Interviewer: The target is an AHH domain-containing protein from Bacteroides, possibly a single domain of it: MDVFGLRGKESFPSWMKRRKGFERHHIIPYHLKDHPIIVESGININGATNMIFLPRYESNHPTKMTHRHFRIGNEHHSAYDKEIEIELYKLSMQARLEKWSPEMMRQKILQLQHKKRRQLNNRNSYKK

The starting design is a minibinder of 67 residues: MSEFDEKLKRYFSPEEFEIFKRMTEAYLGGDDEEFDAYLEHISTESIERFLEFFDEYMISEYERRRR

Modelled complex:
């Protein structure tokens, strides 16, 4: 198995240039781009509503969560990713039960992205 | 008027400025319900431009303080 091939799947938008001391982070993980509610909502996984810079170390930003908090050895965002998957599952069930339009799905995904963005920007809030 | 408000005013129309100023205040105050209410009044394209601006500005302001 090609070890280096395992890291080549995630793609970042060209509009979001690299920044020293920071990593580009998908709020909804990139591997969920084809999740039915993401597709039906029309939200762009590489759009600005889903992208944020996270500092590599705490010294790079005073309040944001660090990117390394979401990596543990060979595990990428595993607890975070599961949280998002659960949230998307809940939204999908609600959308089905309440027969949401694509516009309503969009609004709910934007609300989820905003809530997570706020948590990622304030490490004290995230610990609660 | 803050430096952030002045930059926001330069990047956006007067109508967008008022909305994004209030959304920023709701964001900083932790009022998710108010923030979400404003989302209903703006296009996805406009919110994307705002969030690109917002994240970039917050990082750049921290970098200016380090100099």
């Amino acid at each position: 198995m090609d070890v280096f091939g395992l890291r080549g799947k995630e793609s970042f938008p060209s509009w979001m240039k690299r920044r020293k001391g920071f990593e580009r982070h998908h709020i909804i993980p990139y591997h969920l781009k084809d999740h039915p509610i993401i597709v039906e909502s029309g939200i762009n996984i590489n759009g600005a509503t889903n992208m944020i810079f996270l500092p590599r170390y705490e010294s790079n930003h005073p309040t944001k969560m660090t990117h390394r908090h979401f990596r543990i050895g060979n595990e990428h965002h595993s607890a975070y990713d599961k949280e998002i998957e659960i949230e998307l599952y809940k939204l999908s069930m609600q959308a089905r039960l309440e027969k949401w339009s694509p516009e309503m799905m969009r609004q709910k995904i934007l609300q989820l992205q905003h809530k997570k963005r706020r948590q990622l920007n304030n490490r004290n809030s995230y610990k609660k | 008027m803050s430096e952030f408000d002045e930059k926001l005013k330069r990047y956006f129309s007067p109508e967008e400025f008022e909305i994004f100023k209030r959304m920023t205040e709701a964001y900083l105050g932790g009022d998710d319900e108010e923030f979400d209410a404003y989302l209903e009044h703006i296009s996805t394209e406009s919110i994307e431009r705002f969030l690109e601006f917002f994240d970039e500005y917050m990082i750049s302001e921290y970098e200016r303080r380090r100099r």

What does the site look like?

Designer: One side is helical, running from the target's Arg106 through Leu110, His114, Arg117 and Arg118 to Asn121. The other includes strand residues Phe22, Met51 and Phe53, and loop residues Trp15 and Arg19. All structures here are predicted, and the verdicts on binding are computed from them, not measured.

Interviewer: Does E40S, in the binder's helix 3, reduce predicted affinity?

Designer: No, the prediction stays about level. With either glutamate or the smaller, neutral serine, the binder cannot be placed reliably on the target, so there are no contacts to interpret. The starting sequence remains the working design.

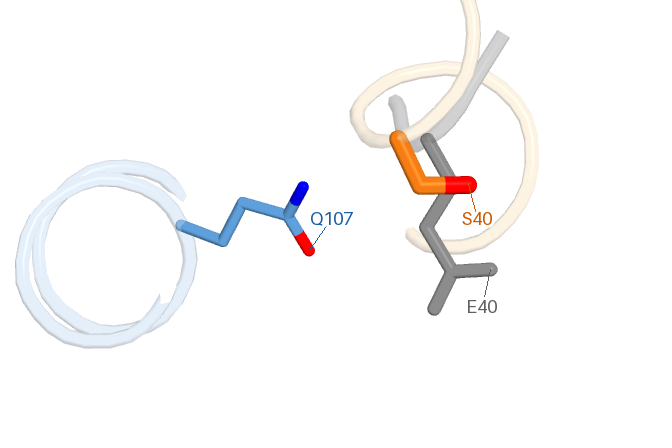
E40S near the target's Gln107, with the old side chain in gray, the new one in orange and the target residue in blue. Dashes in these pictures mark polar contacts in a single prediction; a bond that most other predictions lack is treated as absent in the text.

Interviewer: Does L51K, in helix 4, impair modelled binding?

Designer: Yes, modelled binding is impaired, so Leu51 stays. A charged side chain replaces a hydrophobic one, but neither design has a dependable pose, and contacts cannot explain the loss.

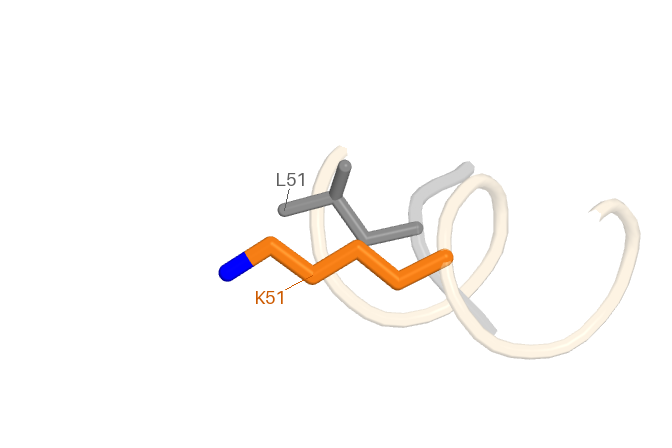
L51K, with the old binder laid onto the new pose and no target residue close enough to draw.

Interviewer: Does D55N, also in helix 4, hurt predicted binding?

Designer: No, it is predicted to help greatly, and it enters the working design. The binder now takes a well-defined position, with Asn55 lying against the target's Phe53 and hydrogen bonding to its Arg117 and the backbone of its Met51. Asparagine can donate hydrogen bonds as well as accept them, unlike charged aspartate, which may let it link the two sides of the site.

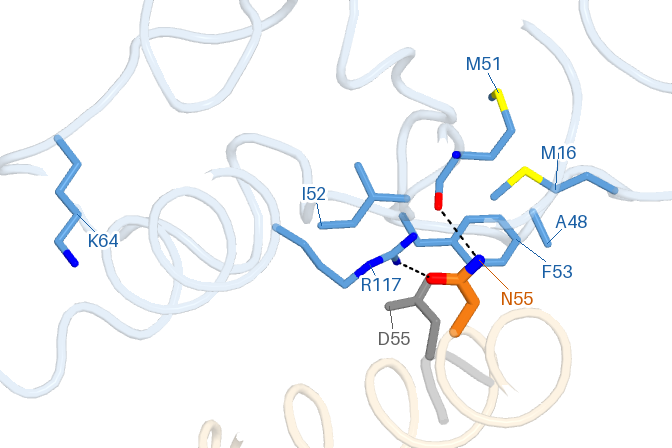
D55N among the target's Met16, Ala48, Met51, Ile52, Phe53, Lys64 and Arg117.

Interviewer: Could E52S, a turn earlier in that helix, boost computed affinity?

Designer: No, computed affinity falls, and Glu52 stays. Both side chains rest against the target's Trp15. The longer glutamate may cover the indole ring better, although the contacts alone don't establish that.

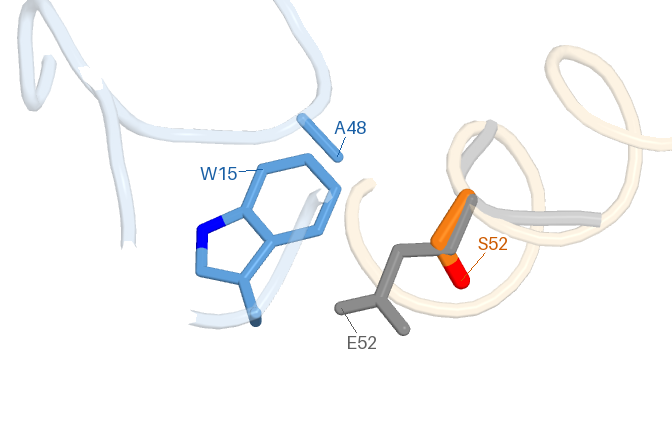
E52S beside the target's Trp15 and Ala48.

Interviewer: Might the design with Y27R, in helix 2, be expected to bind more poorly?

Designer: Yes, much poorer binding is expected, so Tyr27 is retained. The tyrosine lies against the target's His114, Arg117 and Arg118 and hydrogen bonds to its Asn121. With arginine, the binder's placement becomes uncertain. The likely trouble is that an aromatic surface disappears and a positive charge arrives beside two target arginines.

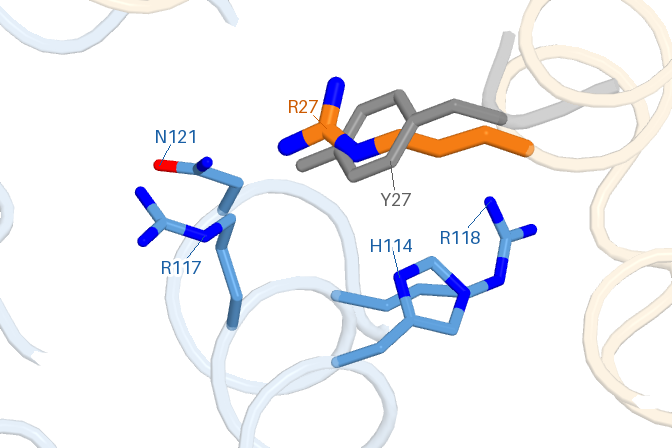
Y27R with the target's His114, Arg117, Arg118 and Asn121.

Interviewer: Does D36T, in helix 3, help or hurt?

Designer: It hurts predicted binding, and Asp36 stays. Aspartate sits against the target's Gln111, while threonine touches both that residue and His114, so the added contact brings no benefit. Losing a negative charge near a basic target helix may matter, but the contacts don't show the cause.

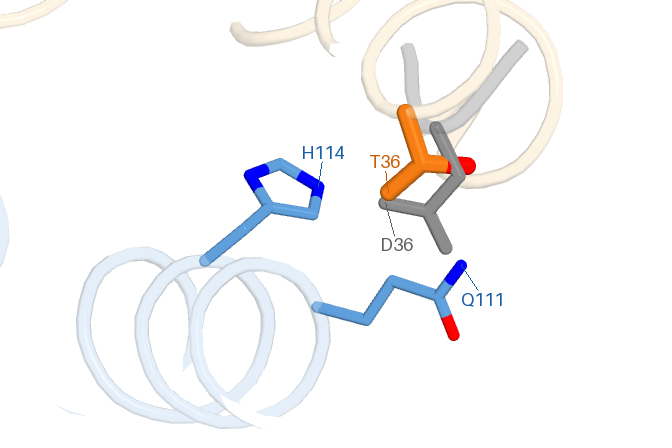
D36T next to the target's Gln111 and His114.

Interviewer: Does M58L, in helix 4, reduce predicted affinity?

Designer: No, it raises predicted affinity, and joins D55N in the working design. Methionine rests on the target's Asn121, whereas leucine only grazes it, and the binder's Tyr62 loses its hydrogen bonds to the side chain and backbone of that asparagine. Those losses don't explain a gain. Perhaps the less flexible leucine steadies the binder itself.

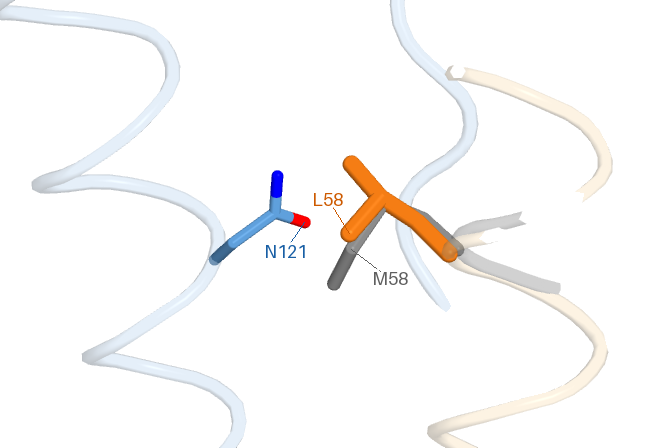
M58L beside the target's Asn121.

Interviewer: Does N55D, which restores the starting residue, impair modelled binding?

Designer: Yes, modelled binding is severely impaired, so Asn55 stays. Aspartate gives up the hydrogen bonds to the target's Met51 and Arg117. Instead it touches the target's Ile52, hydrogen bonds to its Phe53 backbone and forms a salt bridge with its Lys64.

Contacts shift elsewhere too. The binder's Glu48, Leu51 and Tyr62 pick up the target's Ala48, Arg117 and His61, respectively, while Tyr27 leaves the target's Arg117 and Tyr62 leaves its Phe22 and Pro55. I infer that the neutral amide supports an arrangement that a new salt bridge cannot replace.

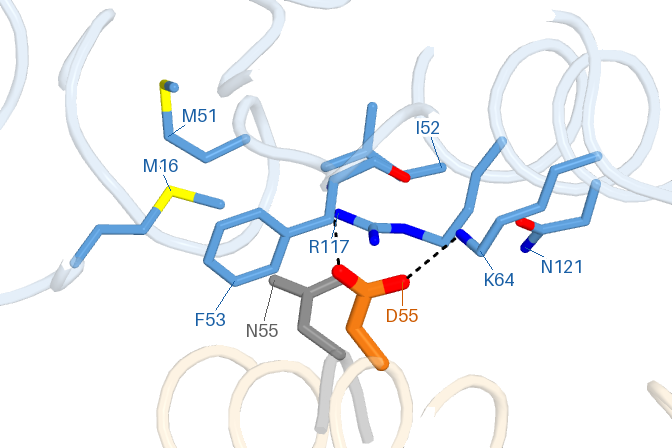
N55D among the target's Met16, Met51, Ile52, Phe53, Lys64, Arg117 and Asn121.

Interviewer: Could L39Q, in helix 3, boost computed affinity?

Designer: Yes, computed affinity rises, and the working design now carries D55N, M58L and L39Q. Leucine contacts the target's Leu110 and Gln111, while glutamine keeps only Leu110. A polar tip may suit these partly polar surroundings, but no new hydrogen bond from it to the target accounts for the gain.

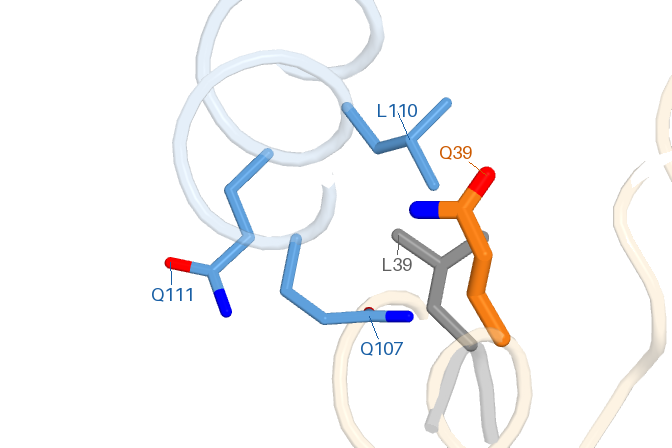
L39Q with the target's Gln107, Leu110 and Gln111.

Interviewer: Might the design with E48R, in helix 4, be expected to bind more poorly?

Designer: Yes, far poorer binding is expected, and Glu48 is kept. The glutamate only brushes the target's Asn44, Gly47, Ala48 and Thr49, yet arginine leaves the binder without a reliable pose. Either the extra bulk or the reversed charge could be responsible. A position with light contacts is not necessarily free to change.

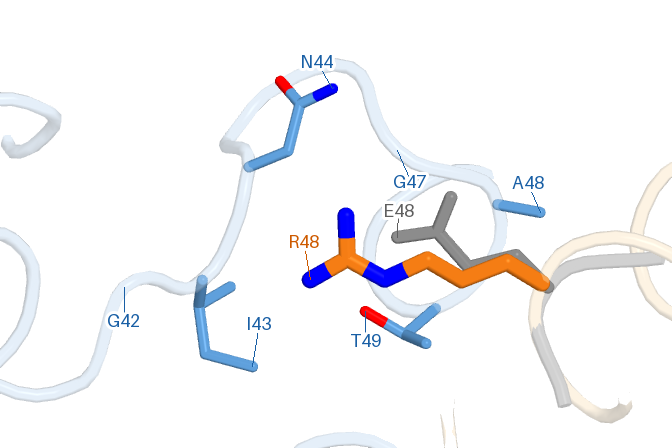
E48R laid onto the earlier design's pose, near the target's Gly42, Ile43, Asn44, Gly47, Ala48 and Thr49.

Interviewer: Does E56D, further along helix 4, help or hurt?

Designer: Neither, as predicted binding is about the same. Both acids form a salt bridge with the target's Arg19, which suggests that this pairing tolerates a shorter reach. The working design keeps Glu56.

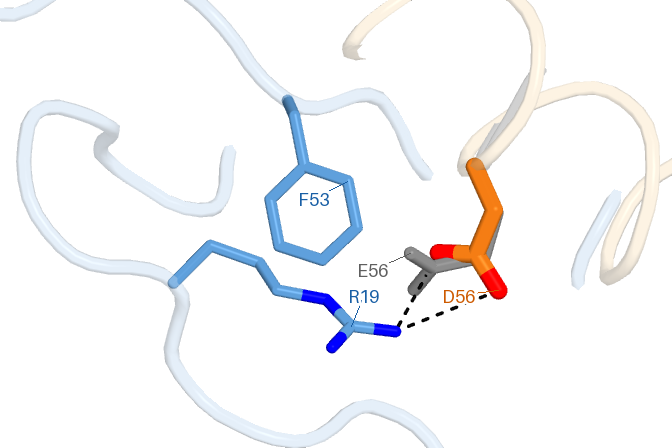
E56D beside the target's Arg19 and Phe53.

Interviewer: Does D32E, in helix 3, reduce predicted affinity?

Designer: Yes, predicted affinity drops sharply, so Asp32 stays. Aspartate nestles against the target's His114, hydrogen bonds to it and forms a salt bridge with the target's Arg118. With glutamate, no trustworthy pose emerges. The charge is the same, so the extra methylene probably puts the carboxylate out of position for those partners.

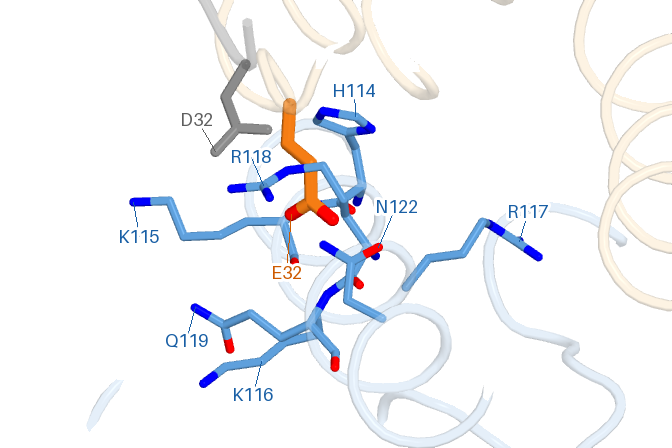
D32E laid onto the earlier design's pose, with target residues including His114, Lys115, Arg117 and Arg118.

Interviewer: Does F54W, in helix 4, impair modelled binding?

Designer: Yes, modelled binding suffers badly, and Phe54 is retained. Phenylalanine lies against the target's Arg117. Tryptophan makes no consistent contact with the target, and the binder's Leu51 meets that arginine instead. The larger ring probably cannot fit the same space.

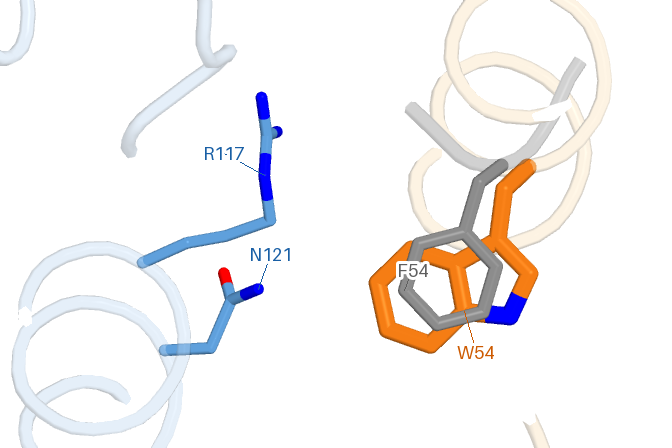
F54W near the target's Arg117 and Asn121.

Interviewer: Does R66K, near the end of helix 4, hurt predicted binding?

Designer: No, predicted binding is essentially unchanged. Arginine forms a salt bridge with the target's Glu58, while lysine finds no lasting partner on the target, so that bridge seems to contribute little. The working design keeps Arg66.

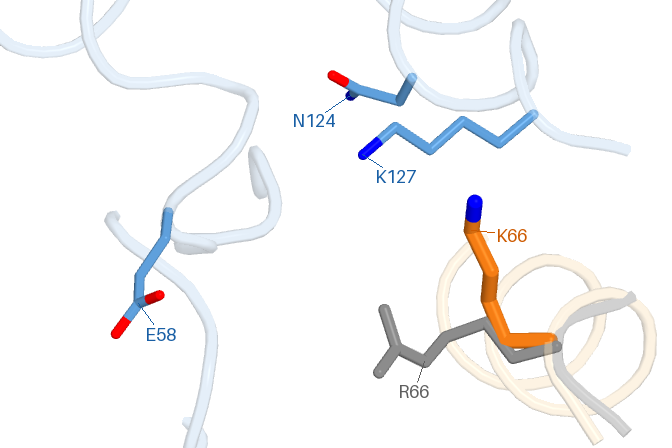
R66K with the target's Glu58, Asn124 and Lys127.

Interviewer: Could E56P boost computed affinity?

Designer: No, computed affinity falls steeply, and Glu56 stays. Proline cannot form the salt bridge with the target's Arg19, and the whole pose becomes uncertain. It also lacks the backbone amide hydrogen that a helix relies on. Since aspartate is tolerated here, the cause could be the lost charge, a distorted helix 4, or both.

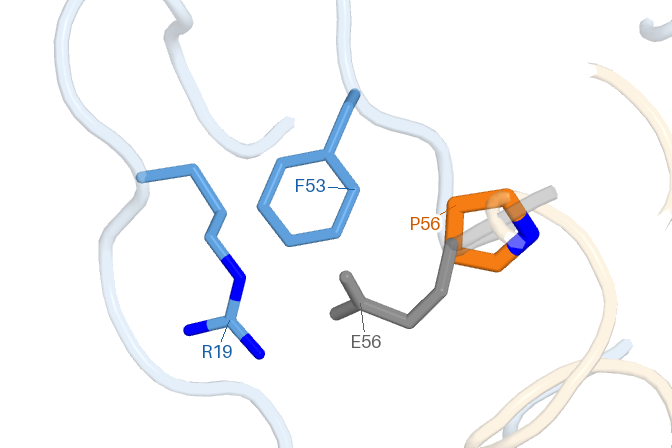
E56P laid onto the earlier design's pose, beside the target's Arg19 and Phe53.

Interviewer: Might the design with I59V, in helix 4, be expected to bind more poorly?

Designer: No, similar binding is expected. Both branched side chains sit against the target's Arg19, Phe22 and Phe53, so isoleucine's extra carbon appears dispensable. The working design keeps Ile59.

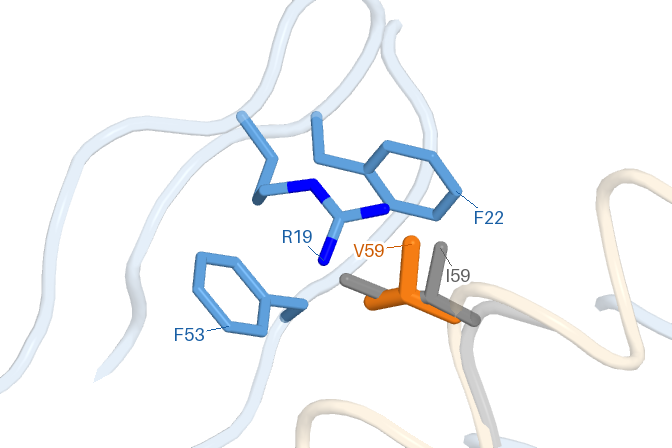
I59V with the target's Arg19, Phe22 and Phe53.

Interviewer: Which design comes out best overall?

Designer: The one carrying L39Q, D55N and M58L, which has a confidently modelled interface and is predicted to bind far better than the start. Its sequence is: MSEFDEKLKRYFSPEEFEIFKRMTEAYLGGDDEEFDAYQEHISTESIERFLEFFNEYLISEYERRRR

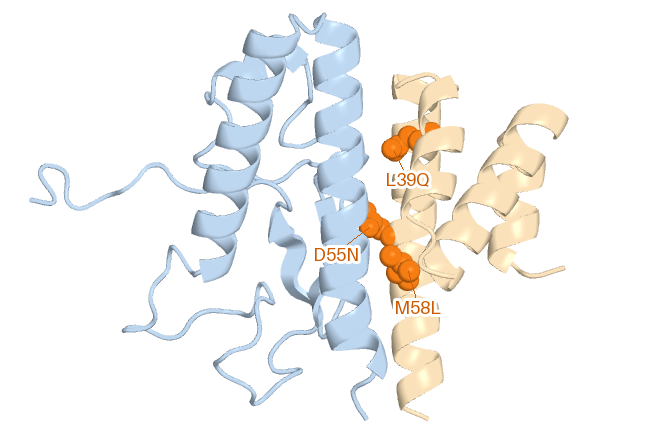
The whole final complex, with the target in pale blue, the binder in pale orange and the side chains that differ from the start as orange spheres.

Interviewer: What does this target want from a binder?

Designer: The predictions favor a neutral amide at binder position 55, linking the target's Met51 backbone to its Arg117. Along the target's basic helix, they favor the binder's aromatic Tyr27 and Phe54 and the short acid Asp32. Across the site, isoleucine or valine at binder position 59 suits the target's Phe22 and Phe53, and either acid at 56 pairs with its Arg19. They also prefer the binder's Gln39, Leu58, Asp36, Leu51 and Glu52 to the alternatives tried, for less evident reasons.

The binder substitutions they most strongly disfavor are aspartate at 55, arginine at 27 or 48, proline at 56 within the helix, and the seemingly conservative enlargements to glutamate at 32 or tryptophan at 54.